Researcher: The target is Maturase K from Rotaria sordida, possibly just one domain of it, and the binder is an 81-residue minibinder.

Target sequence: MNVKKSEEVYFLLRLYPRMKYLKVNFIYDIDHKLFVRNFLRTINSHRHQYLQSLDFQIPKINVQIINELEEMINHEKLLRHFTIKHILNYIHLEWKLISNNYYIFSFIIF

Starting binder: NKVEEVKEKYKDLPPEVRDYIYETLDEAYKNGILDKPEYKETAVKAVASYGKMEFPELGLSEEQIKKAAREMLKAIAEQNQ

This is the structural model for those sequences.
């Protein structure tokens, strides 16, 4: 999806509360580290139970950006079990639902 | 009734696509998240983009889905007035 502002991403989470995968092209209005931080805090606080991956594009991907994201996620305890990869022109962030708080809510419903 | 008129107008789209468009936009409308014009356009764009990704085997263009989504959203709003 061609999304240029981080606010549009948060609207998409409200539009598709059950989506499993989100791919966005280019975010102009915010630093990539801050975007990922705010995104993960939003999904954790609103219990988006089905979402398990985020792909996003940034102008220049390198190992330092991936390491910065990994360090931030671990330090702030935003995800427990996750993978960050460079795939073509995207950063791919993937996490497990059970490890990331959504499994307990599913047990209550079923 | 207005919703059924749009479904008939766009019957060249498979039923699963028309249902996806309707259910997504109807739920969003009823939950009050389409209360500003810019949110309506963002939702139409999202429905088109994710509709193409959700049904890749059908070879639909984003423009085909977007046109149907715009009219569906209008029909939902008119039907619920």
């Amino acid at each position: 999806m061609n999304v240029k502002k981080s606010e549009e991403v948060y609207f998409l989470l409200r539009l598709y509360p059950r989506m499993k995968y989100l791919k966005v092209n280019f975010i102009y209005d915010i630093d990539h580290k801050l975007f990922v931080r705010n995104f993960l805090r939003t999904i954790n606080s609103h219990r988006h139970q089905y979402l398990q991956s985020l792909d996003f594009q940034i102008p220049k991907i390198n190992v330092q950006i991936i390491n910065e994201l990994e360090e931030m996620i671990n330090h702030e305890k935003l995800l427990r079990h996750f993978t960050i990869k460079h795939i073509l022109n995207y950063i791919h962030l993937e996490w497990k639902l059970i490890s990331n708080n959504y499994y307990i809510f599913s047990f209550i419903i079923f | 009734n207005k919703v059924e008129e749009v479904k008939e107008k766009y019957k060249d789209l498979p039923p699963e696509v028309r249902d996806y468009i309707y259910e997504t936009l109807d739920e969003a409308y009823k939950n009050g998240i389409l209360d500003k014009p810019e949110y309506k356009e963002t939702a139409v764009k999202a429905v088109a983009s994710y509709g193409k990704m959700e049904f890749p085997e059908l070879g639909l263009s984003e423009e085909q889905i977007k046109k149907a989504a715009r009219e569906m959203l209008k029909a939902i709003a008119e039907q619920n007035q």

Where do they meet?

Modeller: At a largely hydrophobic site comprising the target's helical Phe11, Arg14 and Leu15, loop residue Tyr16, and strand residues Met1 and Tyr21. The binder covers it with helices 2 and 3 and the intervening loop. All structures and binding outcomes here are inferred by computation, not measured.

Researcher: With the starting binder as the baseline, what about the mutations Ile33Pro in the loop and Ala43Phe in helix 3?

Modeller: That candidate is predicted to bind worse, with no reliable placement. Both original residues touch target Phe11 and Leu15. Phenylalanine may crowd that patch, or proline may distort the loop.

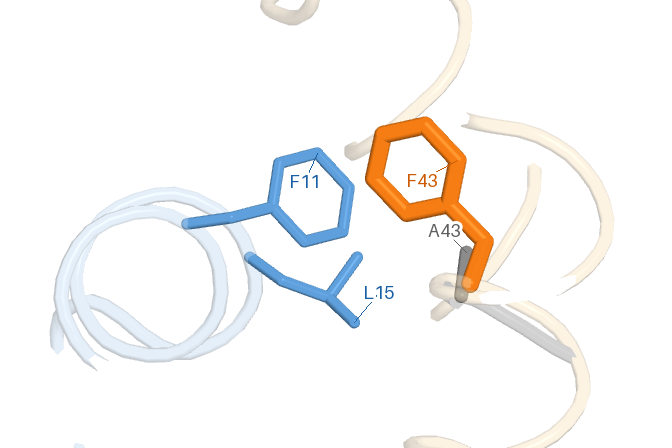
Ala43Phe overlaid on the baseline pose near target Phe11 and Leu15, with the old side chain gray, the new orange and target residues blue. These views use one predicted model apiece and draw its polar contacts as dashes; a bond that most other predictions lack is treated as absent in the text.

Researcher: And Ala43Ile with Ala46Met, both in helix 3?

Modeller: Predicted binding is worse. Binder Ala43 lies against target Phe11 and Leu15, and Ala46 against target Met1. Larger side chains may not fit, though the new arrangement is uncertain.

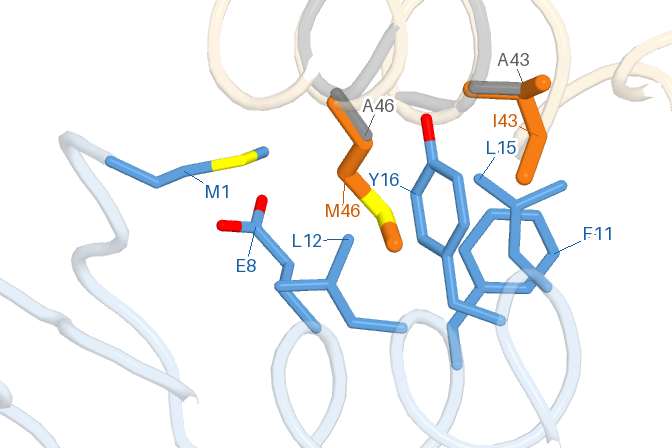
Ala43Ile and Ala46Met overlaid on the baseline pose near target Met1, Phe11, Leu15 and Tyr16.

Researcher: What about Ile33Leu with Thr42Ile in helix 3?

Modeller: This candidate is predicted to bind far better and becomes the baseline. Binder Ile42 keeps threonine's contact with target Phe11 and adds Glu8. Binder Leu33 retains target Arg14 but leaves Phe11 and Leu15, and binder Leu34 also leaves Phe11. A more hydrophobic neighbour for that ring at position 42 may outweigh those losses, but neither mutation is tested alone.

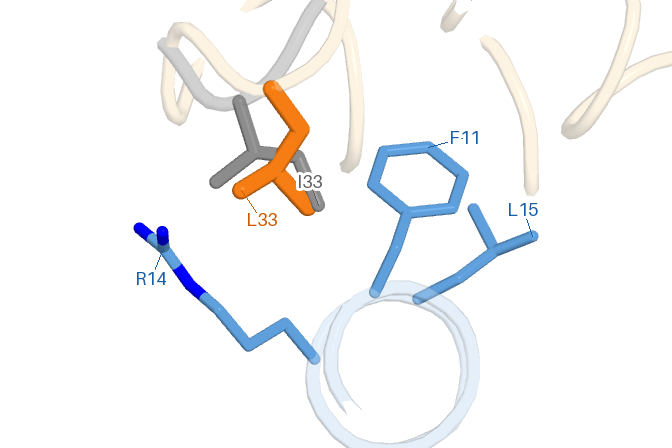
Ile33Leu beside target Phe11, Arg14 and Leu15.

Researcher: How do Tyr20Ala in helix 2 and Tyr50Phe in helix 3 fare?

Modeller: Far worse, in predicted binding. Alanine loses binder Tyr20's hydrogen bond to target Tyr16, Phe50 only grazes that same residue, and the binder shifts. The original tyrosines may help hold it in position.

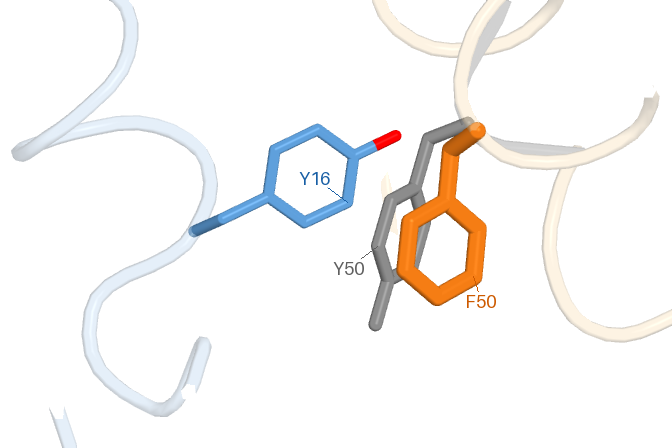
Tyr50Phe beside target Tyr16.

Researcher: What happens with Ala43Glu and Ser49Trp in helix 3?

Modeller: The candidate is predicted to bind far worse and has no dependable pose. Glutamate could bury a charge against target Phe11 and Leu15, while tryptophan adds considerable bulk where serine just brushes target Met1.

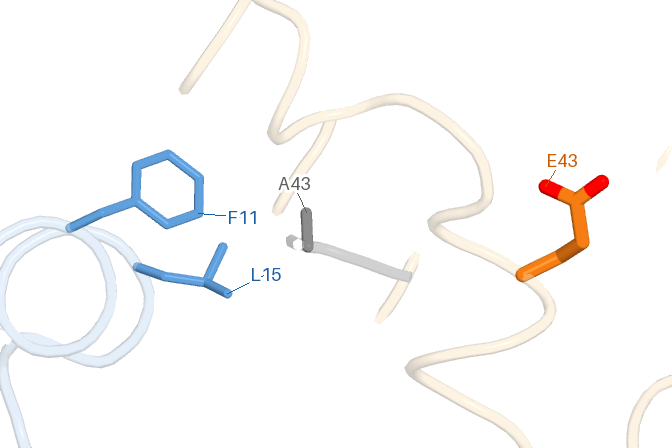
Ala43Glu overlaid on the baseline pose near target Phe11 and Leu15.

Researcher: And Ala43Gln with Val47Ile, a helical turn away?

Modeller: Expected binding is far worse, with the placement unresolved. Binder Val47 only skims target Tyr16. Glutamine is neutral, so size may be the common problem at position 43, although every replacement there comes with another mutation.

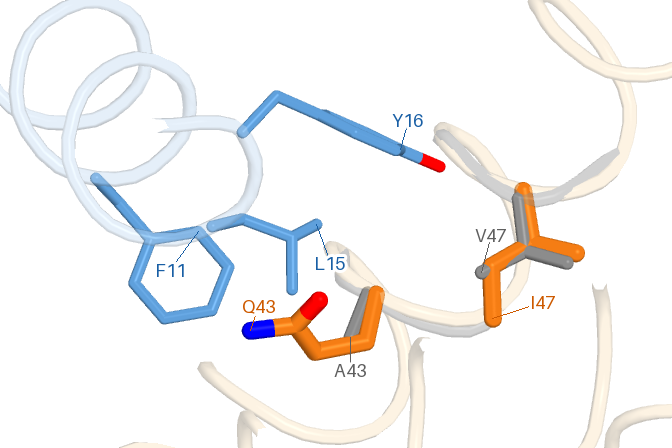
Ala43Gln and Val47Ile overlaid on the baseline pose near target Phe11, Leu15 and Tyr16.

Researcher: What about Tyr20His with Ala46Lys?

Modeller: It is predicted to bind far worse. Histidine still hydrogen-bonds to target Tyr16. Lysine trades alanine's contact with target Met1 for Leu12, Leu15 and a salt bridge to Glu8. However, the binder moves and its Ile42 loses Glu8, so accommodating lysine may cost more than it gains.

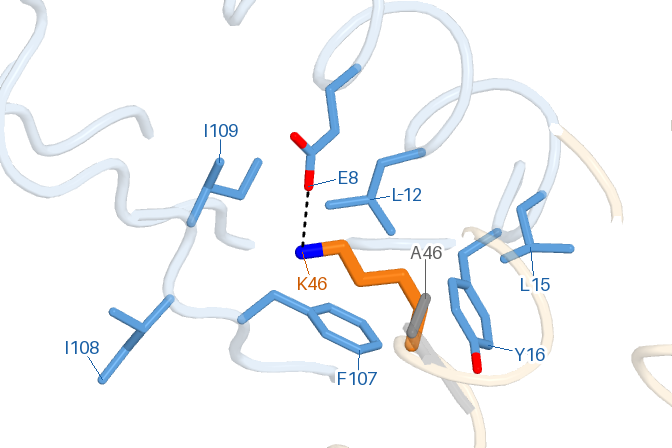
Ala46Lys near target Glu8, Leu12 and Leu15, with the old binder overlaid on the new pose.

Researcher: How about Thr24Met in helix 2 and Tyr39Phe in helix 3?

Modeller: Modelled binding is far worse. In the baseline, Thr24 rests against target Leu15 and Tyr16, and binder Tyr39 against target Phe11. Methionine's length or the lost hydroxyls could matter, but there is no trustworthy pose to distinguish them.

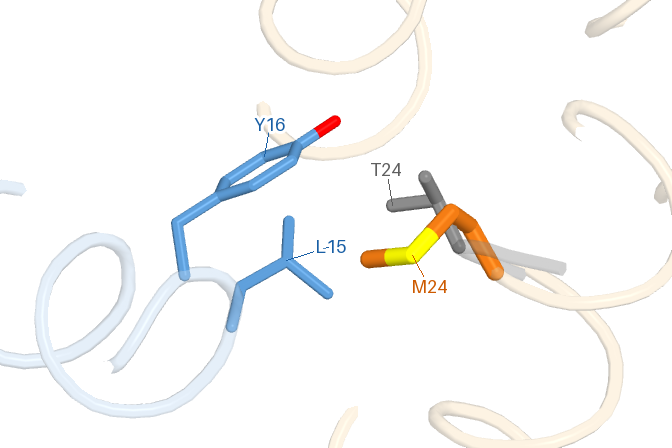
Thr24Met beside target Leu15 and Tyr16.

Researcher: And Thr24Glu with Leu33Phe?

Modeller: This candidate is predicted to bind far worse, and its contacts are uncertain. Glutamate may be poorly suited to target Leu15 and Tyr16, while phenylalanine enlarges the side chain beside target Arg14.

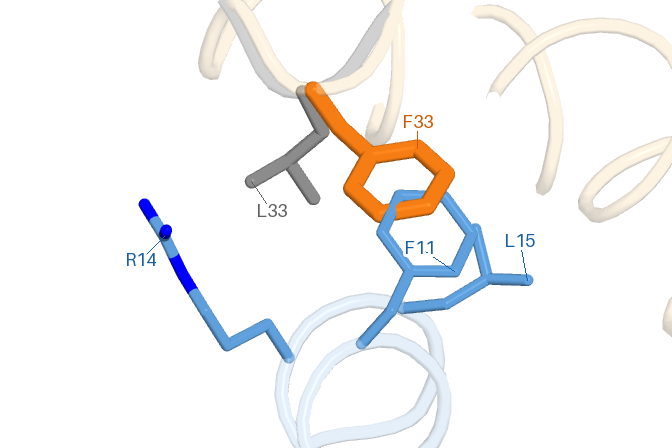
Leu33Phe overlaid on the baseline pose near target Phe11, Arg14 and Leu15.

Researcher: What do Tyr20Glu and Glu63Lys, in helix 4, do?

Modeller: They make predicted binding worse. Binder Glu20 hardly reaches target Tyr16, losing the hydrogen bond. Binder position 63 has no consistent target contact before or after, making position 20 the likelier cause.

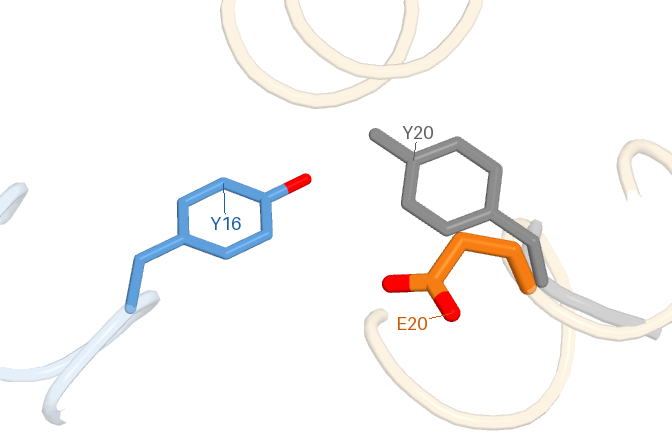
Tyr20Glu near target Tyr16, with the old binder overlaid on the new pose.

Researcher: What about Leu33Tyr and Ile42Tyr?

Modeller: The candidate is predicted to bind worse. Both positions keep their partners, and Tyr42 adds target Glu7. The binder shifts: its Leu34 regains target Phe11 and its Tyr39 hydrogen-bonds to Glu7. But its Ala43 and Ala46 lose target Leu15 and Met1, respectively, and its Glu38 approaches Glu7. Lost packing and charge repulsion may outweigh the gains.

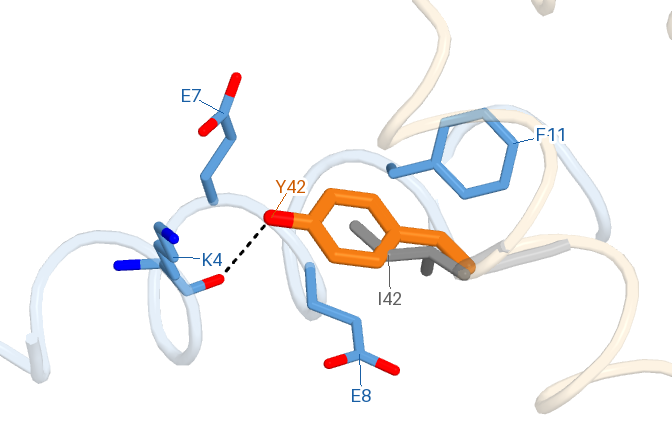
Ile42Tyr near target Glu7, Glu8 and Phe11, with the old binder overlaid on the new pose.

Researcher: And Tyr20Leu with Ile42Val?

Modeller: Computed binding is far worse, without a reliable arrangement. Leucine's side chain cannot hydrogen-bond to target Tyr16, and the shorter valine may cover target Glu8 and Phe11 less well.

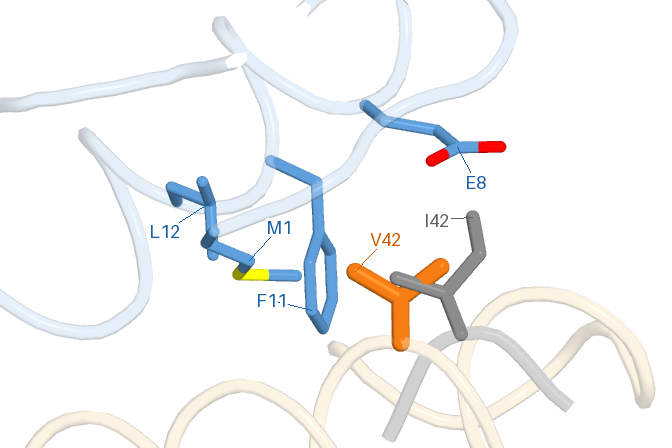
Ile42Val beside target Met1, Glu8, Phe11 and Leu12.

Researcher: How does Leu33Gln with Tyr50Pro fare?

Modeller: It is predicted to bind far worse and cannot be placed with confidence. Proline removes the ring lying against target Tyr16 and may disrupt helix 3. Glutamine makes the side chain beside target Arg14 polar.

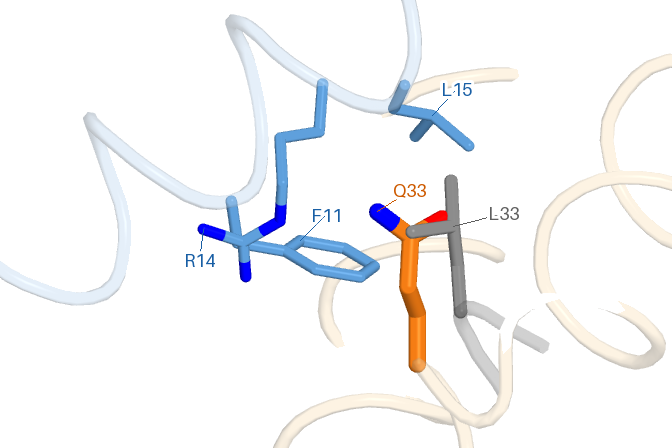
Leu33Gln beside target Phe11, Arg14 and Leu15.

Researcher: What about Lys45Glu and Ala46Val in helix 3?

Modeller: Predicted binding is far worse, with no settled pose. Binder Lys45 grazes target Met1, and Ala46 sits against it. The charge reversal could be unfavorable, or branched valine could crowd the interface.

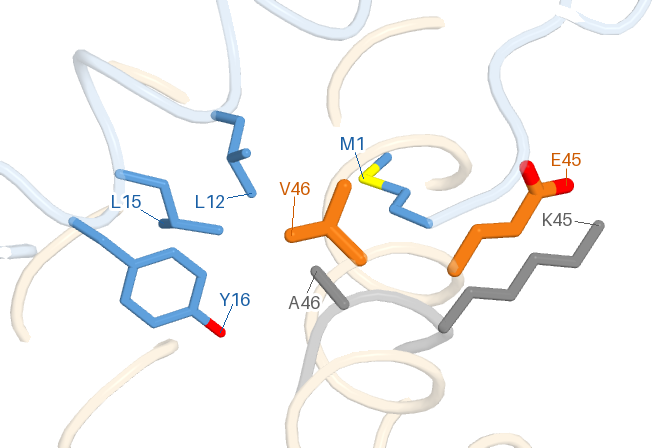
Lys45Glu and Ala46Val beside target Met1, Leu12, Leu15 and Tyr16.

Researcher: And Lys45Arg with Ser49Phe?

Modeller: This candidate is predicted to bind far better and becomes the baseline. Both old residues scarcely reach target Met1, whereas both replacements press against it. Arginine also hydrogen-bonds to the backbone of target Asn2, and phenylalanine meets target Lys23. Binder Leu34 regains target Phe11, and binder Tyr50 adds target Met19. Fuller coverage of the target's strands plausibly explains the pair's gain.

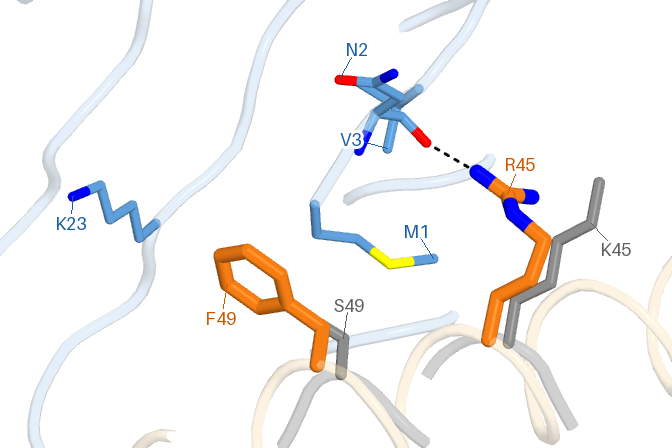
Lys45Arg and Ser49Phe beside target Met1, Asn2 and Lys23.

Researcher: What happens with Tyr20His and Leu33Phe?

Modeller: The candidate is predicted to bind far worse. Histidine keeps the hydrogen bond and packing with target Tyr16, and phenylalanine keeps target Arg14. Binder Tyr50 loses target Met1, but the contacts do not readily explain so large a drop.

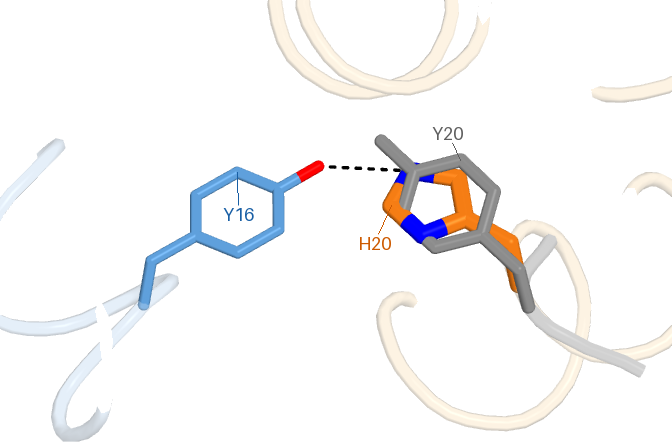
Tyr20His beside target Tyr16.

Researcher: How about Arg45Lys with Tyr50His?

Modeller: Expected binding is far worse. Lysine retains target Met1 but loses the hydrogen bond to Asn2. Histidine keeps target Tyr16 but loses Met1, Met19 and tyrosine's hydrogen bond to the Lys23 backbone. Binder Ala43 also leaves target Leu15. Both replacements may lack the reach and geometry for those backbone bonds.

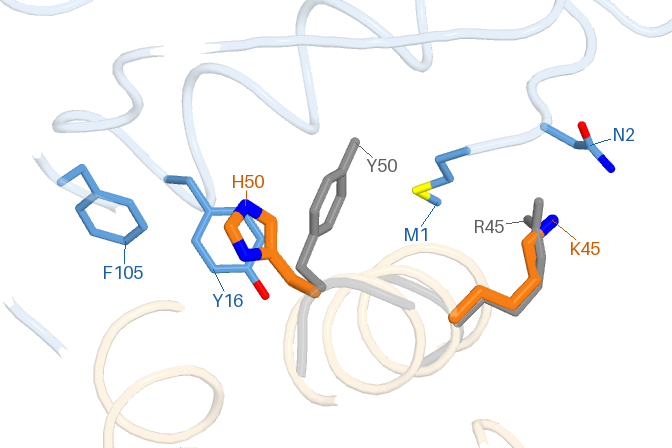
Arg45Lys and Tyr50His near target Met1, Asn2 and Tyr16, with the old binder overlaid on the new pose.

Researcher: Which design is best overall?

Modeller: The one carrying Ile33Leu, Thr42Ile, Lys45Arg and Ser49Phe. It is predicted to bind far better than the start, with a confidently modelled interface.

Final binder: NKVEEVKEKYKDLPPEVRDYIYETLDEAYKNGLLDKPEYKEIAVRAVAFYGKMEFPELGLSEEQIKKAAREMLKAIAEQNQ

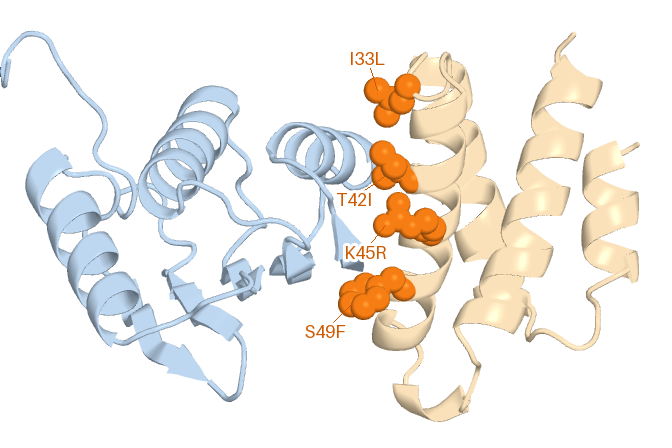
The final complex, with the target pale blue, the binder pale orange and side chains that differ from the start as orange spheres.

Researcher: What does this target want from a binder?

Modeller: The predictions favor hydrophobic cover for the target's helix: binder Ile42, Leu34 and Tyr39 around target Phe11, and binder Leu33 beside target Arg14. Over target Met1, they favor an aromatic ring at binder position 49 and arginine at 45, which also reaches the target's backbone. Around target Tyr16, they favor tyrosines at binder positions 20 and 50, combining packing with hydrogen bonds.

They also favor small binder residues at Thr24, Ala43 and Ala46. Avoid bulk or charge there, replacing the tyrosines, or gaining contacts by displacing the binder. Because the mutations come in pairs, each single-position preference remains an inference.